Our target was a bacterial phage XkdN-like protein.

Target sequence: MLFEDEKDYIMRMVKEMVRVFFSLMLGKKYVSVELEDKNKYKVSGKPLKELLIMADNGEINEAENVVLSDIDYSNKNEVAAAALFYQYLSEKNDDFLMENNYSKEEVLDGIKQIIEKSGYSDLANIDGIL

Starting nanobody, numbered sequentially: QVQLVESGGGSVQAGGSLRLSCAASGNISGIWLYGWFRQGPGKEREGVASIIASSGSTYYTDSVKGRFTISQDNAKNTIYLQMNSLKPEDTAMYFCAGILDDEGSGDKDGGPDYWGRGTQVTVSS

A model of the two together, with the target as the first chain:
Amino acid sequence: MLFEDEKDYIMRMVKEMVRVFFSLMLGKKYVSVELEDKNKYKVSGKPLKELLIMADNGEINEAENVVLSDIDYSNKNEVAAAALFYQYLSEKNDDFLMENNYSKEEVLDGIKQIIEKSGYSDLANIDGIL
Amino acid sequence: QVQLVESGGGSVQAGGSLRLSCAASGNISGIWLYGWFRQGPGKEREGVASIIASSGSTYYTDSVKGRFTISQDNAKNTIYLQMNSLKPEDTAMYFCAGILDDEGSGDKDGGPDYWGRGTQVTVSS
């Protein structure tokens, strides 16, 4: 049986990036987006939960535009919320993302941007991207 | 059950070098990531460098990349931070930290599972 899946690779890479990012930048122990209390987080003036609902409804690019519109990179809560948003998208079915004019590669690009602008460019250039 | 002990701090002039050591003991097999953190005068604690224990992959903040090198010696259970081209802005208490690879809530308001007591680095102009 074949277990090759390039889509699973991107999801795992994003998960690893977020774990290291939370550990190094936030000093927090983090393991998954579903275990986080999403009510704690806001970014660009919007609750994270609201942005995730937008994405679930297929408004993925619209939600991303809101996330990226006014991030305060000195505010660790906002940066964490943005990272959680991208991890959430990384766990979506690839067909769902593509149906809504989005992709797993765009998720990877988005999380790299957040991490780089937060002053952790080394982590944003994770090895093993093919 | 894990102890982390830093050493190697001290005073140096700008442009100088120091090597910090973090000796890890106890049941360390569960540590996923070791990190160096620092807290300068009037500043929040910030992560500086990290190393993934199993793969040896390293990550740095932009402010230290190219000047600092994190490494590990598995035979000695020791994590190092080689600090070159030191600047007065690097003046801080430096802490070694260890993070377990466990499936938890991750939301206990705690940081890394284990911390050392810290070692002072002072860089004079």
């Amino acid at each position: 049986m074949l277990f090759e899946d390039e889509k699973d690779y991107i999801m795992r890479m994003v998960k690893e990036m977020v774990r290291v990012f939370f550990s190094l930048m936030l000093g927090k122990k983090y393991v998954s987006v579903e275990l986080e209390d999403k009510n704690k987080y806001k970014v660009s003036g919007k609750p994270l939960k609201e942005l995730l609902i937008m994405a679930d409804n297929g408004e993925i690019n619209e939600a991303e535009n809101v996330v990226l519109s006014d991030i305060d990179y000195s505010n660790k809560n906002e940066v964490a919320a943005a990272a959680l948003f991208y991890q959430y998208l990384s766990e979506k079915n690839d067909d769902f993302l593509m149906e809504n004019n989005y992709s797993k590669e765009e998720v990877l690009d988005g999380i790299k941007q957040i991490i780089e602008k937060s002053g952790y460019s080394d982590l944003a250039n994770i090895d093993g991207i093919l | 059950q894990v102890q982390l002990v830093e050493s190697g701090g001290g005073s140096v002039q700008a442009g100088g070098s120091l090597r910090l050591s973090c000796a890890a003991s106890g049941n360390i097999s569960g540590i996923w990531l070791y990190g160096w953190f620092r807290q300068g005068p009037g500043k929040e604690r910030e992560g500086v460098a990290s190393i993934i224990a199993s793969s040896g992959s390293t990550y740095y903040t932009d402010s230290v990349k190219g000047r600092f090198t994190i490494s590990q010696d598995n035979a000695k259970n020791t994590i190092y931070l080689q600090m070159n081209s030191l600047k007065p802005e690097d003046t801080a208490m430096y802490f070694c930290a260890g993070i377990l690879d466990d499936e938890g809530s991750g939301d206990k308001d705690g940081g890394p599972d284990y911390w050392g007591r810290g070692t002072q680095v002072t860089v004079s102009s």

Nothing was measured at the bench: every structure and every effect on binding was a model's prediction.

The first mutant combined W32K, G104M and G111Q. The binder's Trp32, in CDR1, had rested against target Arg19 and Val20, while both CDR3 glycines only grazed the target. The predicted outcome was a greatly destabilized complex. No reliable pose emerged, so we could only suspect that a lysine beside Arg19 traded aromatic packing for charge repulsion.

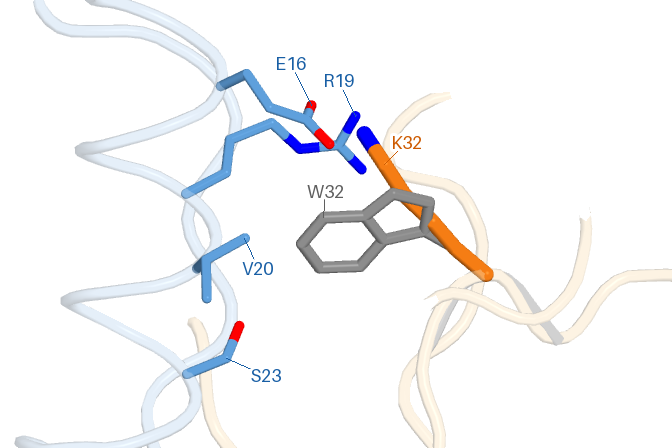
W32K laid onto the earlier pose, with the old side chain gray, the new one orange, and target Glu16, Arg19, Val20 and Ser23 blue. Each close-up shows one of several predicted models, with close polar atoms joined by dashes; the text goes by what most predictions agree on, which may be fewer bonds.

Next, G104Y and G106N replaced CDR3 glycines that had brushed target Val31 and the region around Lys29, respectively. With these applied, predicted binding was reduced. Neither new residue held a contact, and the nanobody shifted, separating its Ile99 from target Ser23 and its Asp101 from target Arg19. The loop may have accommodated the added bulk poorly.

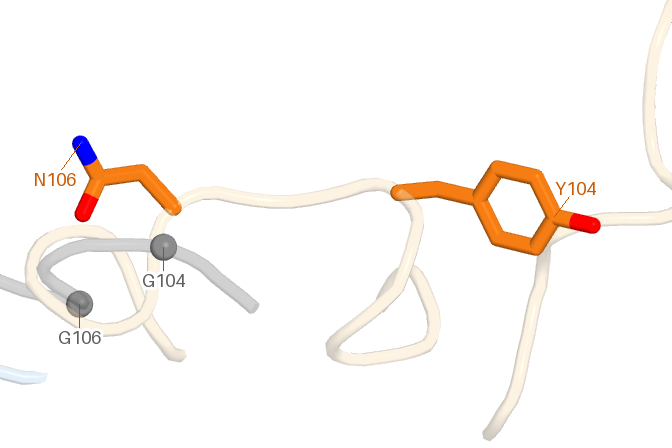
G106N and G104Y, with the old binder laid onto the new pose and no target residue near enough to draw.

W32D, D102T and G111E changed the tryptophan on target Arg19 and Val20, an aspartate paired with target Lys29, and a glycine skimming that lysine. Introducing them was expected to lower binding. Binder Asp32 formed a salt bridge with Arg19, but Asp101 lost its own, and Thr102 found no steady partner. The new charge pair apparently could not repay the losses.

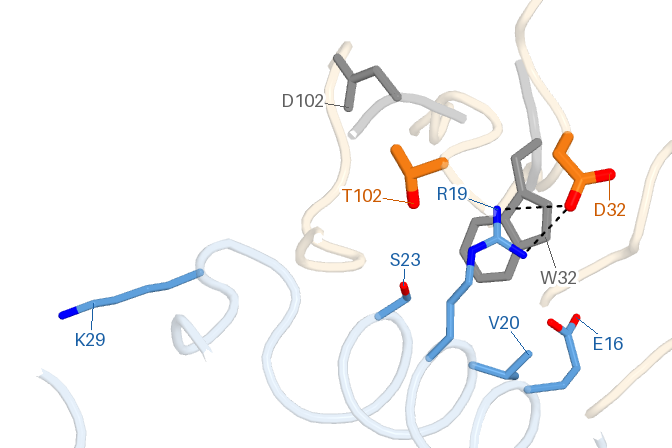
W32D and D102T beside target Arg19, Val20 and Lys29.

Then came L33M, Y59P and D102S. Binder Leu33 had touched target Val20, Tyr59 in CDR2 had covered Val20 and Leu123, and Asp102 had paired with Lys29. The computed outcome was a more stable complex, and this mutant became the current lead. In a shifted pose, Met33 stayed on Val20, Pro59 met target Asp122 and Leu123, and Ser102 grazed target Arg19. The backbones of binder Leu100 and Gly110 gained hydrogen bonds to target Arg19 and Tyr30, so the benefit may have come from the overall reseating.

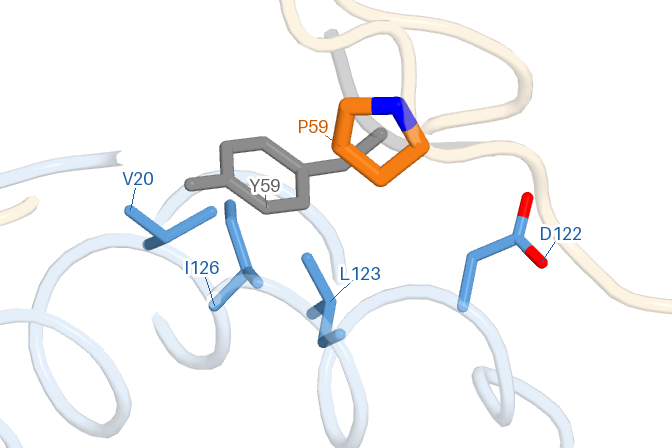
Y59P with target Val20, Asp122, Leu123 and Ile126.

On that background, S105E, D107E and K108F altered CDR3 residues of which only Lys108 had a steady partner, target Glu16. With these applied, modelled binding was roughly maintained, and the current lead stayed. Phe108 lay against target Lys15, Tyr30 and Ser32, while the new glutamates contributed little contact. Aromatic packing perhaps offset the lost salt bridge.

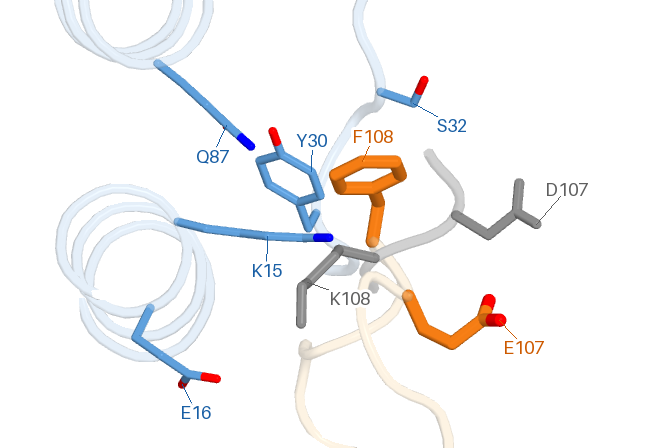
K108F and D107E among target Lys15, Glu16, Tyr30 and Ser32.

S50T, S102G and P112A followed. Binder Ser50 had touched target Leu24, Ser102 had grazed Arg19, and Pro112 had rested on Ser23, Gly27 and Lys28. Introducing them was predicted to leave binding about intact, and they were not kept. Thr50 still met Leu24, and Ala112 made a backbone hydrogen bond with Gly27, possibly balancing those lost by binder Leu100 and Gly110.

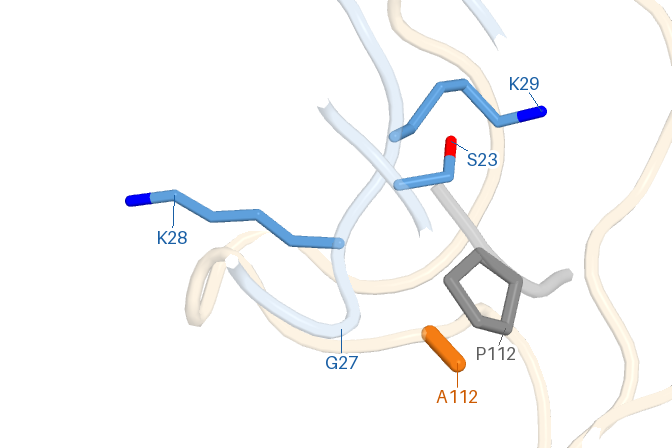
P112A near target Ser23, Gly27, Lys28 and Lys29.

The next mutant carried S57N, D101I and S102A. Binder Ser57 had lacked a steady partner, Asp101 had formed a salt bridge with target Arg19, and Ser102 had brushed that arginine. The predicted outcome was a destabilized complex. Asn57 reached target Ile126, but Ile101 held nothing, and binder Trp32 and Leu100 also let go of Arg19. Removing the arginine's countercharge was the likeliest cost.

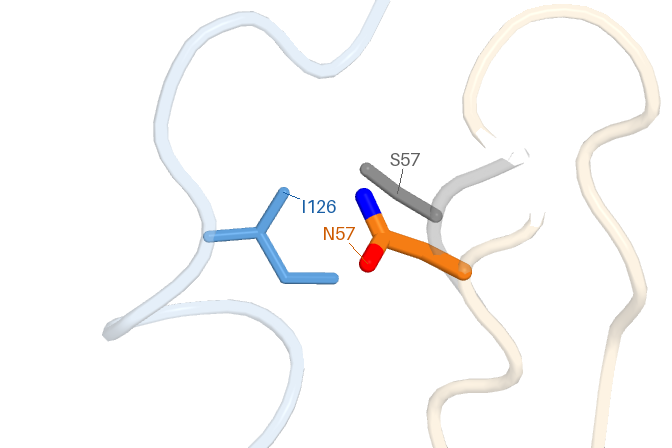
S57N beside target Ile126.

P59Y, K108Y and G110D replaced the proline on target Asp122 and Leu123, the lysine paired with target Glu16, and the glycine bonded to the backbone of target Tyr30. With these applied, computed binding was about the same, so the current lead stood. The pose moved, with Tyr59 spreading over target Val20, Leu123, Ile126 and Ile129, and Tyr108 meeting target Val31. Broader hydrophobic contact may have compensated for losing the salt bridge and the backbone bond.

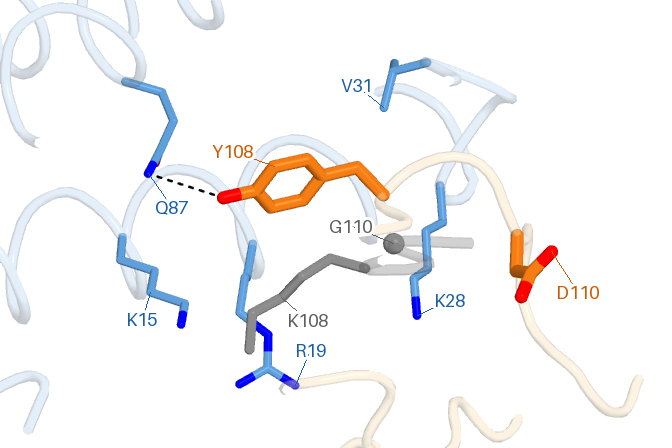
K108Y and G110D, with the old binder laid onto the new pose, near target Lys15, Arg19, Lys28 and Val31.

I99K, S105L and D109S all lay in CDR3. Ile99 had lightly touched target Arg19 and Ser23, Ser105 had no regular partner, and Asp109 had skimmed target Arg19 and Lys29 through Val31. Introducing them was expected to lower binding sharply. The new residues made faint contact at most, while binder Phe37, Leu100 and Pro112 each lost an interaction. These changes hardly explained so large a drop, though a lysine near Arg19 might have been repelled.

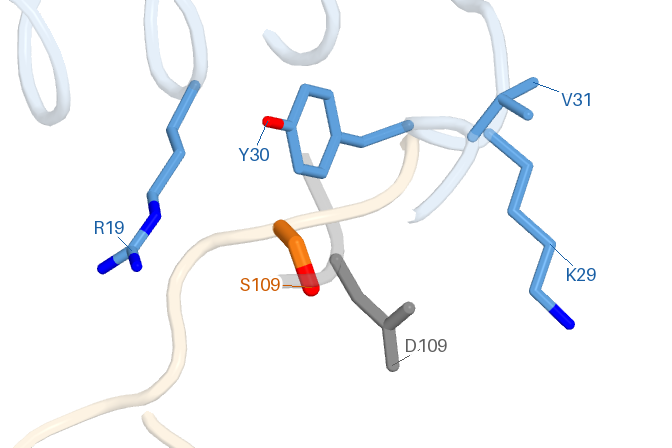
D109S with target Arg19, Lys29, Tyr30 and Val31.

M33F and P59Y exchanged the methionine on target Val20 and the proline on target Asp122 and Leu123. The modelled outcome was a stabilized complex, making this the current lead. The nanobody shifted, placing Phe33 against target Ser23 and Leu24, and Tyr59 across target Val20, Leu123 and Ile126. Binder Ile99 settled onto Ser23, and Ser102 hydrogen-bonded to target Lys29. Since P59Y had brought no net gain in other company, the phenyl ring's fit against the helix was a plausible, though unisolated, cause.

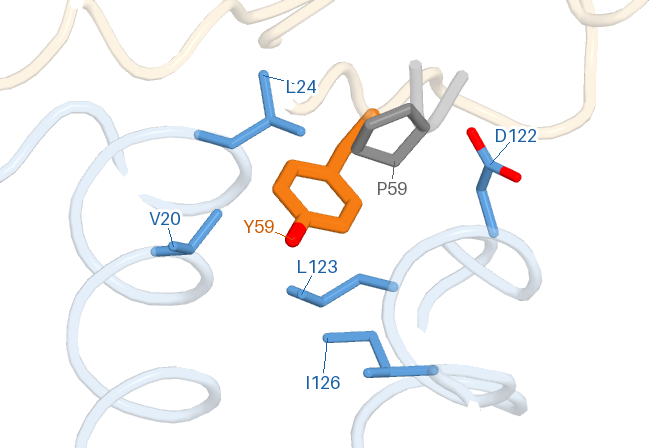
P59Y among target Val20, Leu24, Asp122, Leu123 and Ile126.

We then came to F33L, D101L and G110D. Binder Phe33 had covered target Ser23 and Leu24, Asp101 had paired with Arg19, and Gly110 had bonded to the backbone of Lys29. With these applied, predicted binding was greatly reduced. Leu33 fell back to target Val20, Leu101 could form no salt bridge, and Asp110 lost the backbone bond. Several anchors had gone together, and probably shared the blame.

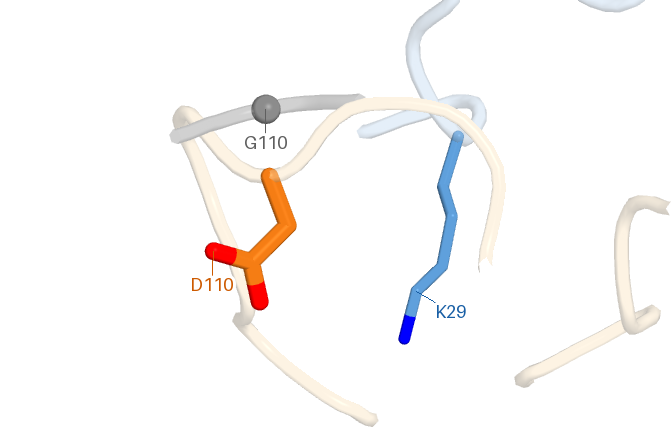
G110D beside target Lys29.

S50V, I52L and I99Q changed a serine on target Leu24, an isoleucine grazing target Val20, and another resting on target Ser23. Introducing them lowered computed binding steeply. Val50 kept its contact, Leu52 had none that lasted, and Gln99 hydrogen-bonded to Ser23, while binder Asp113 stopped packing against target Lys29. Together with the earlier lysine, this suggested that position 99 preferred a nonpolar side chain, even with a hydrogen bond on offer.

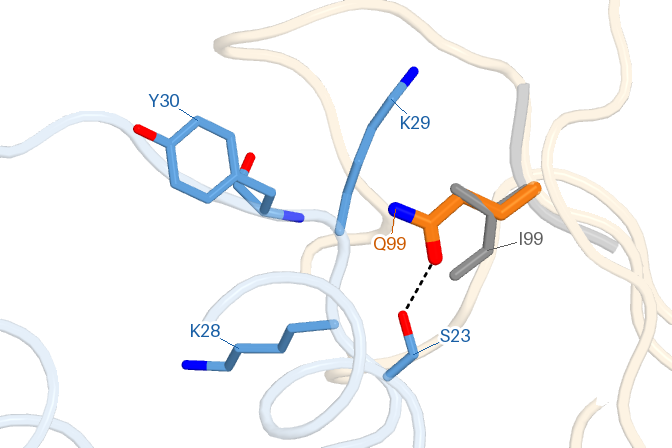
I99Q near target Ser23, Lys28, Lys29 and Tyr30.

Y59L and S102N replaced the tyrosine spanning target Val20, Leu123 and Ile126 and the serine bonded to target Lys29. The predicted outcome was a less stable complex. Leu59 no longer reached Ile126, and Asn102 merely brushed target Arg19. Either the thinner packing or the missing hydrogen bond could have been responsible.

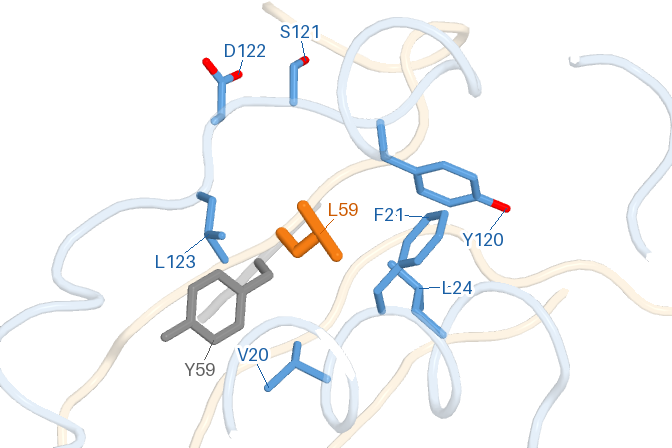
Y59L with target Val20, Leu24, Tyr120 and Leu123.

Y59P, G104P and G110N changed that same tyrosine, a glycine skimming target Tyr30, Val31 and Leu35, and the glycine bonded to the backbone of target Lys29. With these applied, modelled binding was enhanced, and the mutant became the current lead. Pro59 sat on target Leu24 and Leu123, Pro104 pressed against Lys29 and Val31, and Asn110 preserved the backbone bond. In CDR2, Ile52 gained target Val20 and Ser55 gained target Ile129. The prolines may have steadied both loops in shapes that fitted the target.

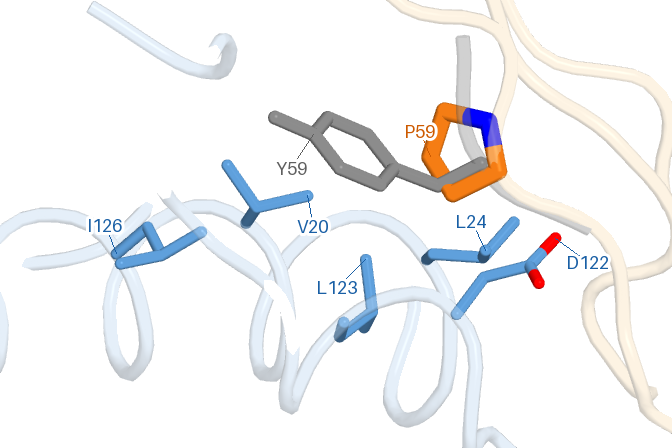
Y59P beside target Val20, Leu24, Asp122, Leu123 and Ile126.

F33L, S54R and N110D replaced the ring on target Ser23 and Leu24 and residues bonded to the target backbone at Ile129 and Lys29, respectively. Introducing them was predicted to lower binding severely. Leu33 again retreated to target Val20, Arg54 found no steady partner, and binder Ser55 lost Ile129. Asp110 leaned on target Lys28 without the backbone bond. Lost ring packing and lost hydrogen bonds probably added up.

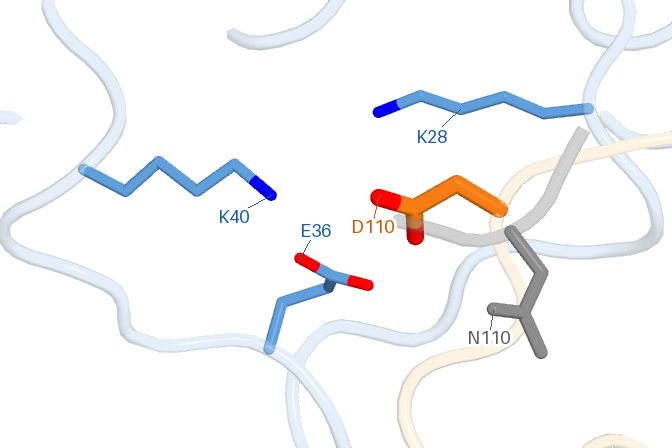
N110D near target Lys28, Glu36 and Lys40.

The best design overall therefore carried L33F, Y59P, D102S, G104P and G110N. It was predicted to bind far better than the starting nanobody, with a confidently modelled interface.

Final sequence: QVQLVESGGGSVQAGGSLRLSCAASGNISGIWFYGWFRQGPGKEREGVASIIASSGSTPYTDSVKGRFTISQDNAKNTIYLQMNSLKPEDTAMYFCAGILDSEPSGDKDNGPDYWGRGTQVTVSS

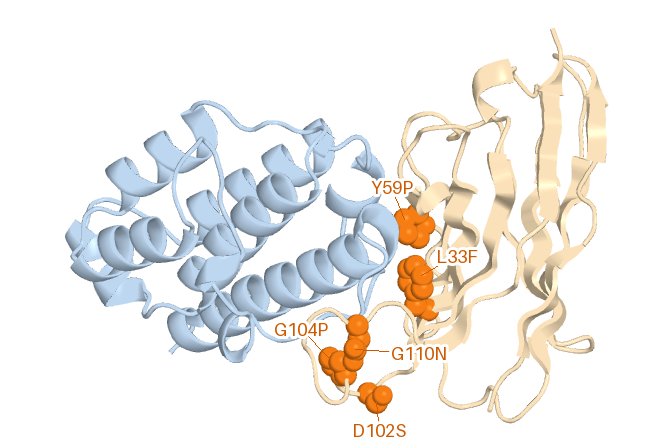
The whole final complex, with the target pale blue, the binder pale orange, and side chains that differ from the start as orange spheres.

So what did this target want? Replacements always came in groups, so preferences at single positions remained inferences. Against the target helix from Arg19 to Leu24, the predictions favored aromatic binder residues, Trp32 and Phe33, along with nonpolar Ile99 and an acidic Asp101 to pair with Arg19. Near target Leu123, binder position 59 accepted proline or tyrosine, depending on the accompanying replacements. Around target Lys29, the favored binder combination was a small, hydrogen-bonding Ser102, a closely packed Pro104, glycine or asparagine at 110 for the backbone bond, and Asp113 for the salt bridge. Binder Ser54 and Ser55 held the backbone of target Ile129, while the unchanged framework residues Tyr60, Thr61, Asp62 and Lys65 held target Gly119 through Asp122.

The predictions disfavored mutants with a charge at binder position 32, a return to leucine at 33, a polar residue at 99 or a hydrophobic one at 101. Arginine at 54 and leucine at 59 were suspect on thinner evidence, and aspartate at 110 lost the backbone bond whenever it appeared.